The target was the HTH-type transcriptional regulator/antitoxin HigA from Arcicella, or possibly one domain of it: MITIIINKIKRRLDTNYLTPVAMPPSDLLRNEIKERGLKQTDLAEKLGISQPFLNCLLKEKKKVSIELAIRLEEVLDIEAEQWVKLQRLFDKIETRNKTEQSLQNLNISS

The starting binder was an antibody Fv: VH: QVQLQQSGPDVVRPGVSVKISCKGSGYSFDDRNLHWVKQSHAKSLEWIGVINLGNGKTKYNQKFKGKAAITVDKSSSTAYLELARLTSEDSAIYYCASEYDYSALAYWGQGTSVTVSS VL: DIVLTQSPATLSVTPGDSVSLSCRASQTLELYLHWYQQKSHESPRLLIKYDFIRASGIPSRFSGSGSGTDFTLSINSVETEDFGMYFCQQFARGTATFGAGTKLELK

The predicted pose of the binder on its target:
Amino acid sequence: MITIIINKIKRRLDTNYLTPVAMPPSDLLRNEIKERGLKQTDLAEKLGISQPFLNCLLKEKKKVSIELAIRLEEVLDIEAEQWVKLQRLFDKIETRNKTEQSLQNLNISS
Amino acid sequence: QVQLQQSGPDVVRPGVSVKISCKGSGYSFDDRNLHWVKQSHAKSLEWIGVINLGNGKTKYNQKFKGKAAITVDKSSSTAYLELARLTSEDSAIYYCASEYDYSALAYWGQGTSVTVSS
Amino acid sequence: DIVLTQSPATLSVTPGDSVSLSCRASQTLELYLHWYQQKSHESPRLLIKYDFIRASGIPSRFSGSGSGTDFTLSINSVETEDFGMYFCQQFARGTATFGAGTKLELK
């Protein structure tokens, strides 16, 4: 919950050190659904997941695992390693940004 | 439809300064980083620096510290690049570019030619 | 500082050829590599973002690949409108770096 709120704030406002915001896998997934005209229920069935789980992925409440990345490759023809790279880099950059935000808040008087 | 409109070309003498504008339209300007990029006659692109349009914070390529100053006027949705103490090596095309899409420079101005002539 | 080395500097081709443009980073990139196209007398435009994702409106003959330090822009069946300069770019910790570019020209 807190991570999602912080990420939304950062994506709308760059309040810290001009740091870039990494693209979450959910944005790629949302774009592919739109570009291909897919229904979420049909996509969930092809991926072998529930529609509520797919909705959690789109809302960044669930991460793309290696197993899901392989299924995404089979269904969307986007290599599993690209999904894993997107998830890994998103997690890394968001953690770094939170750490720097916390340090900046501690150093307000300096 | 996002657009960045830059000021027109300048011909200036060595030693003076020039100020280039970049006016944004078509979406909220507040949440963007806006970059300035120099393209010399050798066609290479050099990054000058960036400004956060919401808070005015800047970061510069070390090569351009003391040469370039980047500012923003939020009320007019306009960013500025000021170049000081011009020499012939400053003759180039200068672009503004906006980060709309996660650190990619998705939108570019049309470019502003600066010619330093004695 | 990260250096992006593009090769070749110039690539002379006939329309219909398929080509690959290389961008090598001096170290593993912190984020992504982006590609830009610049046609004669035009501003650069975003072509490929995040290593492999085509920007909006970019034809499917353009594709990006690679990871780590080695990245490739591929153009299947070059068209006459594709001639121009191609630049790679990375962005880390609030700074950006461009490669020197590859010129794609008519043979």
């Amino acid at each position: 919950m807190i991570t999602i709120i912080i990420n939304k704030i950062k994506r709308r406002l760059d309040t810290n050190y001009l740091t870039p915001v990494a693209m979450p896998p959910s944005d790629l997934l949302r774009n592919e659904i739109k570009e291909r005209g897919l229904k979420q229920t049909d996509l969930a069935e092809k991926l072998g997941i529930s529609q509520p789980f797919l909705n959690c992925l789109l809302k960044e409440k669930k991460k793309v695992s290696i197993e899901l990345a392989i299924r995404l490759e089979e269904v969307l023809d986007i290599e599993a390693e690209q999904w894993v790279k997107l998830q890994r880099l998103f997690d890394k950059i968001e953690t770094r940004n939170k750490t720097e935000q916390s340090l900046q808040n501690l150093n307000i008087s300096s | 439809q996002v657009q960045l409109q830059q000021s027109g070309p300048d011909v200036v003498r060595p030693g003076v300064s020039v100020k280039i504008s970049c006016k944004g339209s078509g979406y909220s300007f507040d949440d963007r980083n806006l970059h300035w990029v120099k393209q010399s006659h050798a066609k290479s692109l050099e990054w000058i620096g960036v400004i956060n349009l919401g808070n005015g914070k800047t970061k510069y390529n070390q090569k351009f510290k003391g040469k370039a100053a980047i500012t923003v006027d939020k009320s007019s949705s306009t960013a500025y690049l000021e170049l000081a103490r011009l020499t012939s090596e400053d003759s180039a095309i200068y672009y503004c570019a906006s980060e709309y899409d996660y650190s990619a420079l998705a939108y570019w101005g049309q470019g502003t030619s600066v010619t330093v002539s004695s | 500082d990260i250096v992006l080395t593009q090769s070749p500097a110039t690539l002379s081709v006939t329309p219909g050829d398929s080509v690959s443009l290389s961008c090598r980073a001096s170290q593993t990139l912190e984020l992504y590599l982006h590609w830009y196209q610049q046609k004669s007398h035009e501003s650069p435009r975003l072509l490929i973002k995040y290593d492999f994702i085509r920007a909006s409106g970019i034809p499917s003959r353009f594709s990006g690949s690679g990871s780590g330090t080695d990245f490739t822009l591929s153009i299947n069946s070059v068209e006459t409108e594709d001639f121009g300069m191609y630049f790679c770019q990375q962005f880390a910790r609030g700074t950006a770096t461009f490669g020197a570019g590859t010129k794609l020209e008519l043979k």

The site combined a largely nonpolar loop, from Leu18 to Pro24, with helices bearing hydrophobic residues (Leu28, Leu86, Leu89) and charged ones (Arg12, Asp27, Lys85, Lys92, Arg96). Binder residues are marked HC (heavy chain) or LC (light chain) and numbered sequentially along each chain, not by an antibody scheme; unmarked residues belong to the target. Each mutant was built on, and compared with, the best design so far, called the template. All structures and outcomes were computed, and none was measured experimentally.

## Mutant 1: LC Asp51

Mutating LC Asp51 to Ala, in CDR-L2, was predicted to improve binding. The aspartate had formed a salt bridge with Lys85, whereas alanine made no steady contact. The pose shifted: LC Glu30 exchanged its salt bridge with Arg96 for one with Lys92 and packed against Leu89, while LC Leu31 moved from Pro20 and Ile93 to Lys85. The new seating may have outweighed the lost charge pair. This mutant became the template.

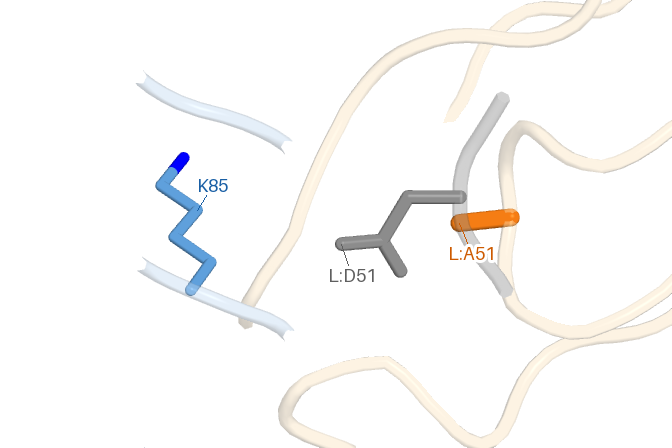
LC Asp51 to Ala beside Lys85, with the old side chain in gray, the new one in orange and target residues in blue. Here and below, any dashes link polar atoms that lie close in one sampled model; only those that persist from model to model count as bonds in the text.

## Mutant 2: LC Phe91 and Gly94

With LC Phe91 to Tyr and LC Gly94 to Ile, both in CDR-L3, predicted binding was essentially unchanged. The added hydroxyl hydrogen-bonded to the Leu18 backbone, where phenylalanine had only grazed Tyr17 and Pro20. Isoleucine, like glycine, merely brushed the loop. HC Ser103 gained contact with Pro20 while HC Lys57 lost Tyr17, so gains and losses may have cancelled. The template was kept.

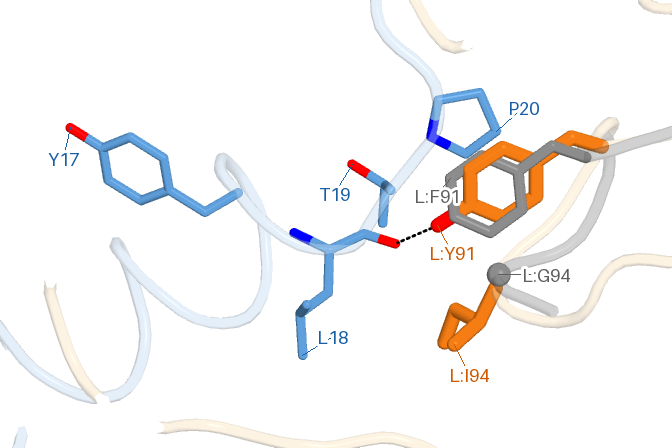
LC Phe91 to Tyr and LC Gly94 to Ile, with Tyr17, Leu18, Thr19 and Pro20.

## Mutant 3: LC Tyr50

Changing LC Tyr50 to Leu gave a poorer predicted binder, which was not retained. Both side chains packed against Met23, but only tyrosine could hydrogen-bond to the Val21 backbone. Hydrophobic contact alone therefore seemed insufficient at this CDR-L2 position.

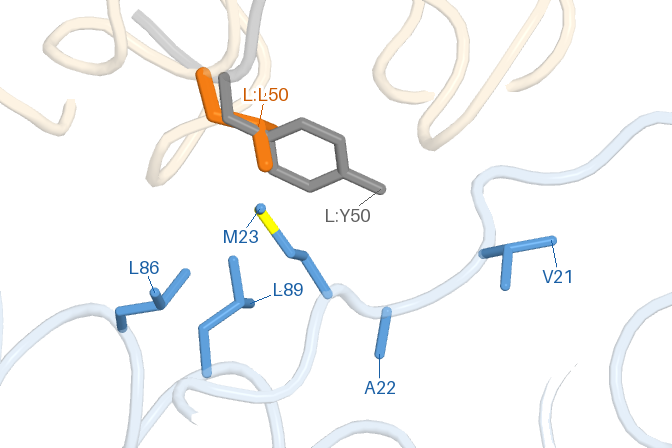
LC Tyr50 to Leu, with Val21, Ala22, Met23, Leu86 and Leu89.

## Mutant 4: HC Tyr100 and Asp101, LC Tyr50

The combination of HC Tyr100 to Arg, HC Asp101 to Gly and LC Tyr50 to Leu was predicted to bind far worse and was discarded. The two CDR-H3 residues had contributed little direct contact. In a shifted pose, the arginine reached Asn31, Glu32 and Glu35, forming a salt bridge with Glu32 but lying near the like-charged Arg36; the glycine grazed Asn31. LC Leu50 again lacked the Val21 hydrogen bond, and HC contacts with Tyr17, Leu18 and Val21 disappeared. The new contacts apparently could not replace the hold on the loop.

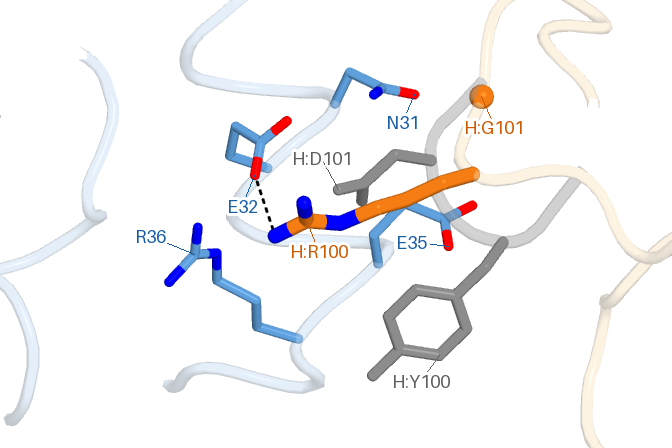
HC Tyr100 to Arg and HC Asp101 to Gly near Asn31, Glu32, Glu35 and Arg36, with the old binder laid onto the new pose.

## Mutant 5: HC Asp101, LC Tyr32 and Ala92

Predicted affinity increased with HC Asp101 to Glu, LC Tyr32 to Ala and LC Ala92 to Tyr. Shortening LC Tyr32 gave up its packing on Pro20 and most of that on Leu89. LC Tyr92, replacing an alanine that scarcely met Pro20, now lay against Leu89 and hydrogen-bonded to Lys92 and, through its own backbone, to Arg96. The longer HC Glu101 just reached Lys8 and Asp27.

LC Leu31 lost Leu89, but LC Tyr50 gained Leu86 and Leu89, and LC Phe91 settled onto Pro20. Moving an aromatic ring from CDR-L1 to CDR-L3 plausibly suited this mixed nonpolar and basic surface, although no mutation was tested alone. All three were carried forward.

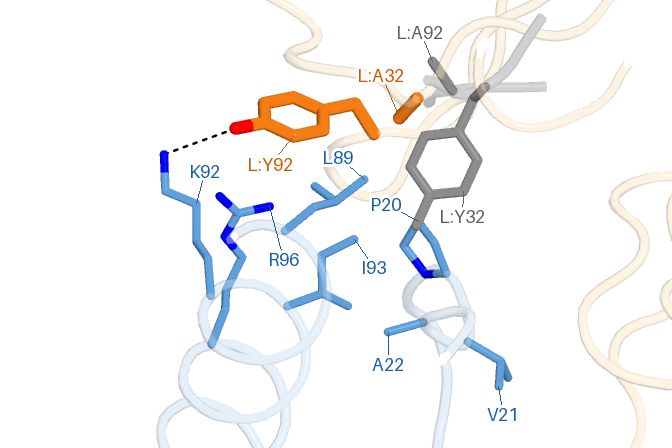
LC Tyr32 to Ala and LC Ala92 to Tyr, with Pro20, Val21, Ala22, Leu89, Lys92, Ile93 and Arg96.

## Mutant 6: LC Tyr50

Mutating LC Tyr50 to Ile was computed to be strongly unfavorable, and the template stood. Tyrosine had spanned Met23, Leu86 and Leu89 while bonding to the Val21 backbone; the shorter, branched isoleucine only grazed Leu86. HC Tyr102 gained hydrogen bonds to the loop backbone but lost its packing on Val21, Pro24 and Asp27. As with leucine, an aliphatic residue seemed unable to supply tyrosine's reach and hydroxyl.

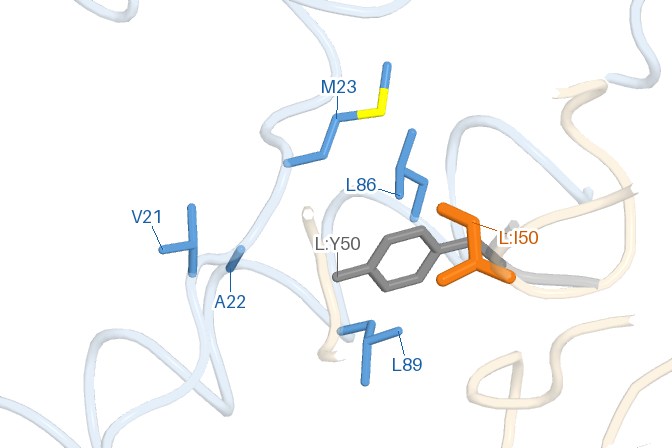
LC Tyr50 to Ile, with Val21, Ala22, Met23, Leu86 and Leu89.

## Mutant 7: LC Leu31 and Lys49

Predicted binding was greatly reduced by LC Leu31 to Phe with LC Lys49 to Glu, and neither was kept. The leucine had rested on Lys85 and Leu86, while the framework lysine had packed against Met23 and paired with Asp27. The mutant could not be placed reliably on the target. Repulsion from Asp27 and crowding by the larger ring were both possible causes.

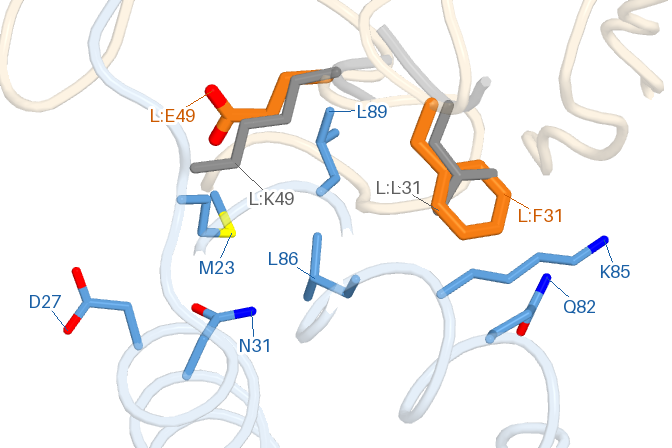
LC Leu31 to Phe and LC Lys49 to Glu, with Met23, Asp27, Asn31, Gln82, Lys85, Leu86 and Leu89.

## Mutant 8: LC Gly94

Changing LC Gly94 to Asn left predicted affinity about the same, so the glycine stayed. It had only brushed Pro20, and asparagine found no steady partner, suggesting a peripheral position. New hydrogen bonds from HC Asn33 and HC Ser103 to the backbones of Tyr17 and Val21, respectively, brought no evident benefit.

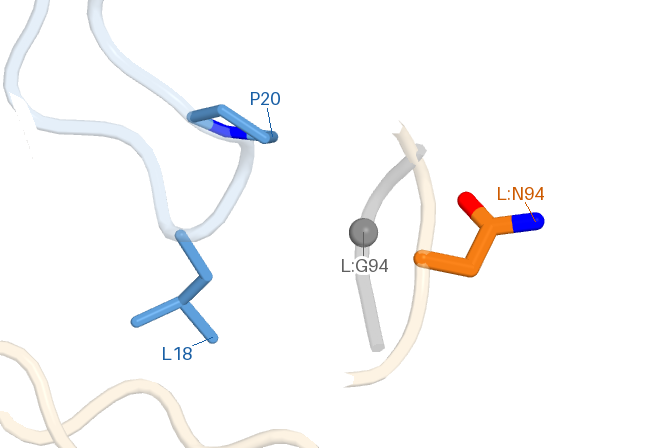
LC Gly94 to Asn, with Leu18 and Pro20.

## Mutant 9: HC Tyr102, LC Phe52

Pairing HC Tyr102 to Asn with LC Phe52 to Tyr produced a much poorer predicted binder, which was dropped. The CDR-H3 tyrosine had covered Val21, Ala22, Met23, Pro24 and Asp27, whereas the small, polar asparagine retained only Met23. LC Tyr52 preserved the packing on Leu28 and Gln82 and added a hydrogen bond to the Gln82 backbone. Loss of the HC ring was thus the likelier cause, though it was not isolated.

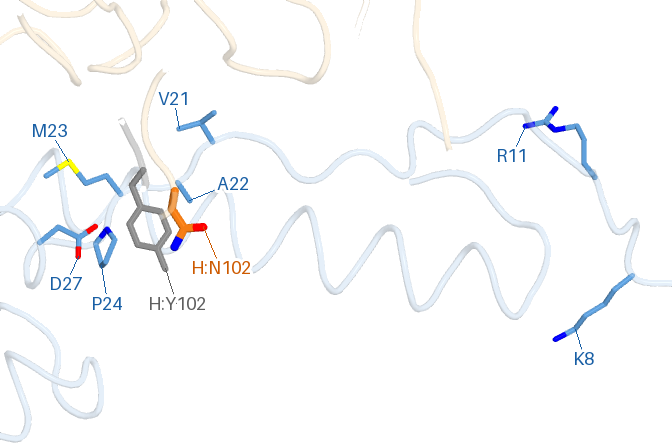
HC Tyr102 to Asn, with Lys8, Arg11, Val21, Ala22, Met23, Pro24 and Asp27.

## Mutant 10: HC Asp31 and Glu99

Predicted affinity fell sharply with HC Asp31 to Tyr and HC Glu99 to Ala, and the template was retained. The CDR-H1 aspartate had lain against Arg12 and Leu13, and the glutamate had grazed Val21. No dependable pose emerged. Removing two acids facing a rather basic target may have mattered, but the old contacts did not explain so large an effect.

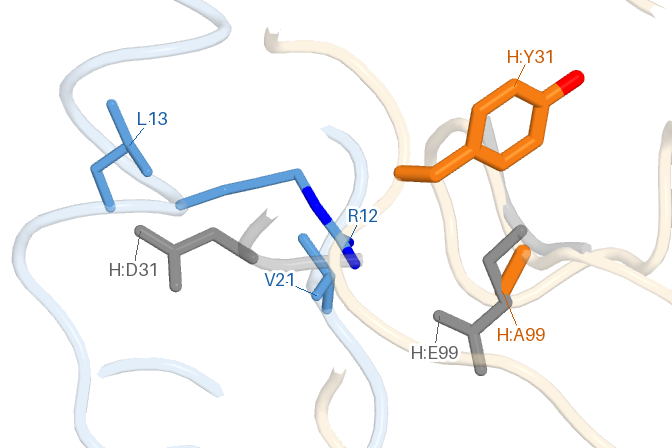
HC Asp31 to Tyr and HC Glu99 to Ala near Arg12, Leu13 and Val21, with the mutant laid onto the template's pose.

## Mutant 11: LC Tyr50, Phe52 and Phe91

A mutant carrying LC Tyr50 to Trp, LC Phe52 to Gln and LC Phe91 to Val was predicted to bind far worse and was set aside. Its placement was uncertain. The original rings had engaged Val21, Met23, Leu86 and Leu89 (LC Tyr50), Leu28 and Gln82 (LC Phe52), and Pro20 (LC Phe91). The replacements were respectively bulkier, more polar and smaller, so any could have spoiled the fit.

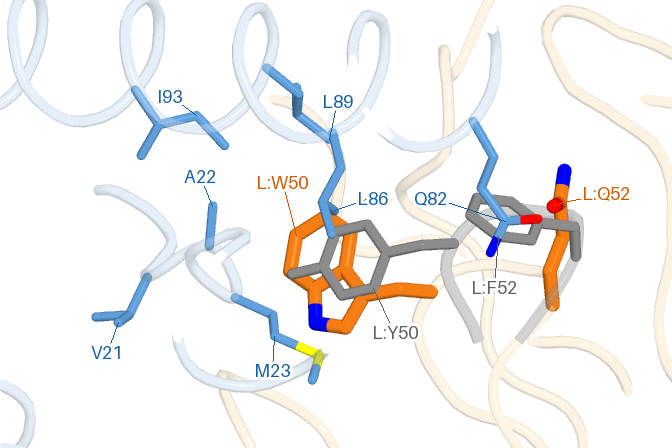
LC Tyr50 to Trp and LC Phe52 to Gln, with Val21, Ala22, Met23, Gln82, Leu86, Leu89 and Ile93.

## Mutant 12: HC Thr58, LC Lys49 and Phe52

Together, HC Thr58 to Val, LC Lys49 to Met and LC Phe52 to Val were computed to be highly unfavorable, and none was adopted. No convincing complex was obtained. The CDR-H2 threonine had only skimmed Leu18, which made the LC mutations the likelier causes: methionine could not form the salt bridge with Asp27, and valine offered less surface to Leu28 and Gln82.

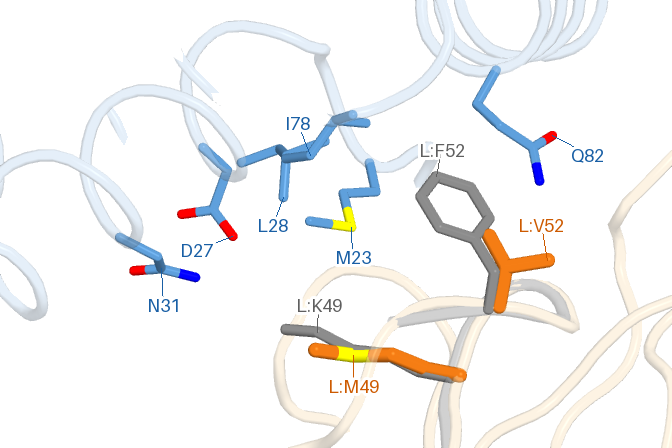
LC Phe52 to Val and LC Lys49 to Met near Met23, Asp27, Leu28, Asn31, Ile78 and Gln82, with the mutant laid onto the template's pose.

## Mutant 13: HC Asp31 and Thr58, LC Phe52

Introducing HC Asp31 to Met, HC Thr58 to Trp and LC Phe52 to Thr greatly decreased predicted affinity, leaving the template in place. Methionine lost the contacts with Arg12 and Leu13, tryptophan lay against Asn16, and threonine exchanged packing on Leu28 and Gln82 for a hydrogen bond to Gln82. As the pose shifted, LC Leu31 moved from Leu86 to Leu89, and the hydrogen bonds from LC Tyr50 to Val21 and LC Ser67 to Lys85 broke. The damage thus appeared to extend beyond the mutated positions.

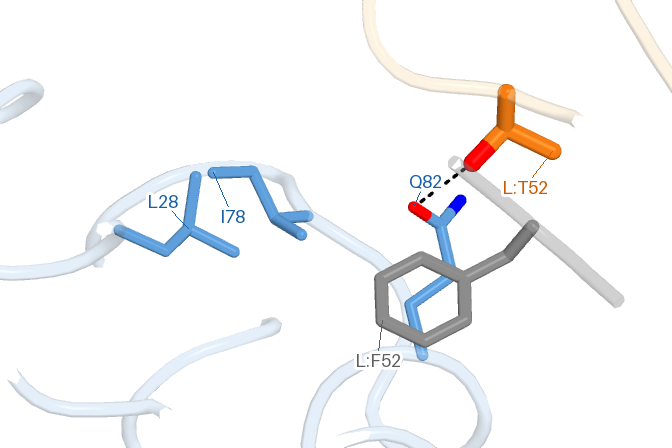
LC Phe52 to Thr, with Leu28, Ile78 and Gln82.

## Mutant 14: HC Tyr102, LC Phe52

With HC Tyr102 to His and LC Phe52 to Val, predicted binding was much reduced, and the mutant was not kept. Its pose could not be established. Both replacements were smaller, and probably covered less of the surfaces their predecessors had occupied: Val21 to Pro24 and Asp27 for the HC tyrosine, Leu28 and Gln82 for the LC phenylalanine.

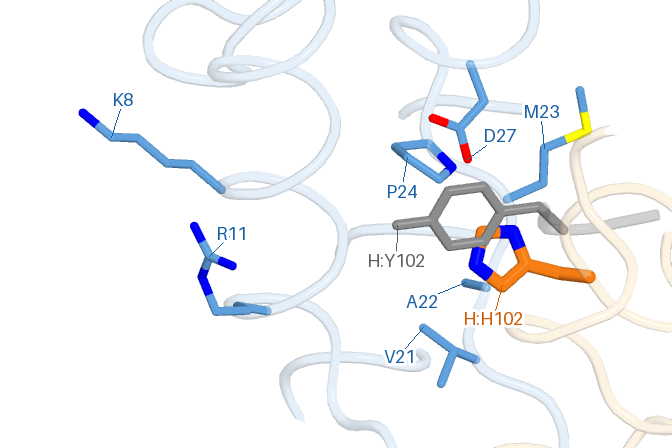
HC Tyr102 to His, with Lys8, Arg11, Val21, Ala22, Met23, Pro24 and Asp27.

## Mutant 15: HC Asn52, LC Leu31 and Phe91

Combining HC Asn52 to Gln, LC Leu31 to Asn and LC Phe91 to His yielded a far poorer predicted binder, and the template remained. No reliable binding mode was found. HC Asn52 had lightly touched Tyr17 and Leu18, whereas LC Leu31 had packed against Lys85 and Leu86, and LC Phe91 against Pro20. Making these two hydrophobic residues polar may have weakened both patches.

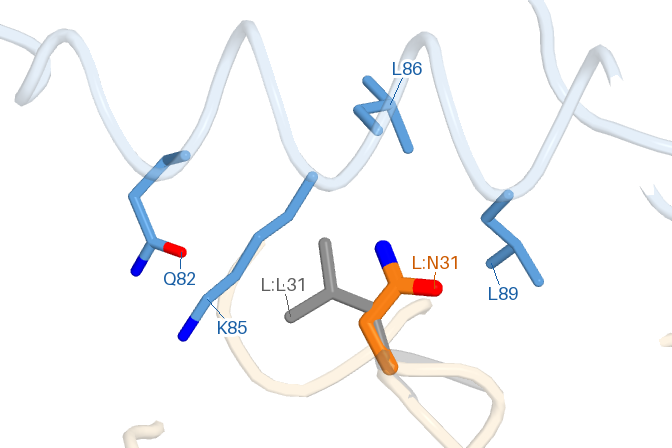
LC Leu31 to Asn near Gln82, Lys85, Leu86 and Leu89, with the mutant laid onto the template's pose.

## Mutant 16: HC Thr58, LC Phe91

Predicted binding was improved by HC Thr58 to Asp with LC Phe91 to Tyr. The aspartate, like the threonine, only skimmed Leu18. The tyrosine kept the ring on Pro20 and added a hydrogen bond to the Leu18 backbone. LC Tyr50 lost Leu86, but CDR-H3 engaged further: the HC Glu101 backbone bonded to Arg12, HC Tyr102 bonded to Asp27, and HC Ser103 packed against Pro20. The added hydroxyl was a plausible contributor, yet it had brought no net gain with a different partner and template in mutant 2, so neither mutation could be credited alone. Both were kept.

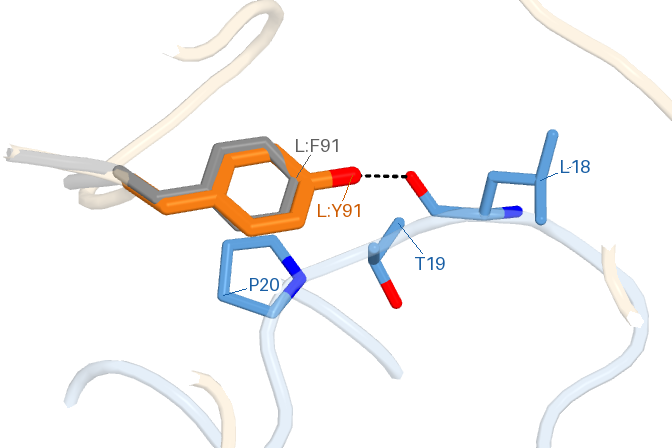
LC Phe91 to Tyr, with Leu18, Thr19 and Pro20.

## The resulting design

Mutant 16 was the best design overall, with HC Asp58 and Glu101 and LC Ala32, Ala51, Tyr91 and Tyr92 distinguishing it from the start. It was predicted to bind far better than the starting Fv, although its interface was modelled with only moderate confidence.

Its sequence was: VH: QVQLQQSGPDVVRPGVSVKISCKGSGYSFDDRNLHWVKQSHAKSLEWIGVINLGNGKDKYNQKFKGKAAITVDKSSSTAYLELARLTSEDSAIYYCASEYEYSALAYWGQGTSVTVSS VL: DIVLTQSPATLSVTPGDSVSLSCRASQTLELALHWYQQKSHESPRLLIKYAFIRASGIPSRFSGSGSGTDFTLSINSVETEDFGMYFCQQYYRGTATFGAGTKLELK

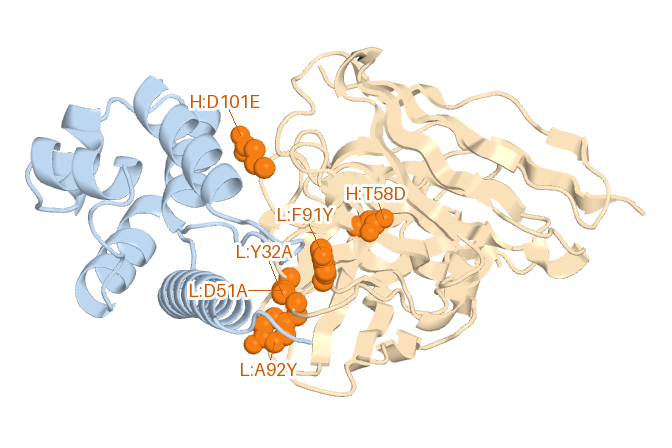
The final complex, with the target in pale blue, the binder in pale orange and side chains differing from the start as orange spheres.

## What the target favored

The predictions favored aromatic side chains along the Leu18 to Pro24 loop, especially tyrosines that could both pack and hydrogen-bond. LC Tyr50 had the clearest support, since both single aliphatic substitutions reduced predicted binding. HC Tyr102 covered Val21 to Pro24 and bonded to Asp27, while LC Tyr91 joined Pro20 to the Leu18 backbone. On the helices, the favored design placed hydrophobic LC Phe52 and Ile53 on Leu28, LC Leu31 on Lys85 and Leu86, and LC Tyr92 against Leu89, Ile93, Lys92 and Arg96.

Complementary charges completed the interface, with HC Glu99 pairing with Arg12, HC Glu101 with Lys8, LC Glu30 with Lys92 and LC Arg93 with Glu100. Not every salt bridge was worth keeping, however, as alanine was preferred to aspartate at LC position 51.

The predictions argued against shrinking the aromatic residues or exchanging hydrophobic packing for small polar groups. Mutants that replaced LC Lys49, LC Leu31 or HC Asp31 also fared poorly, though these changes, like those at HC Tyr102 and LC Phe52, were only tested in combination. New hydrogen bonds or salt bridges did not rescue predicted binding when the contacts with the central loop were disrupted.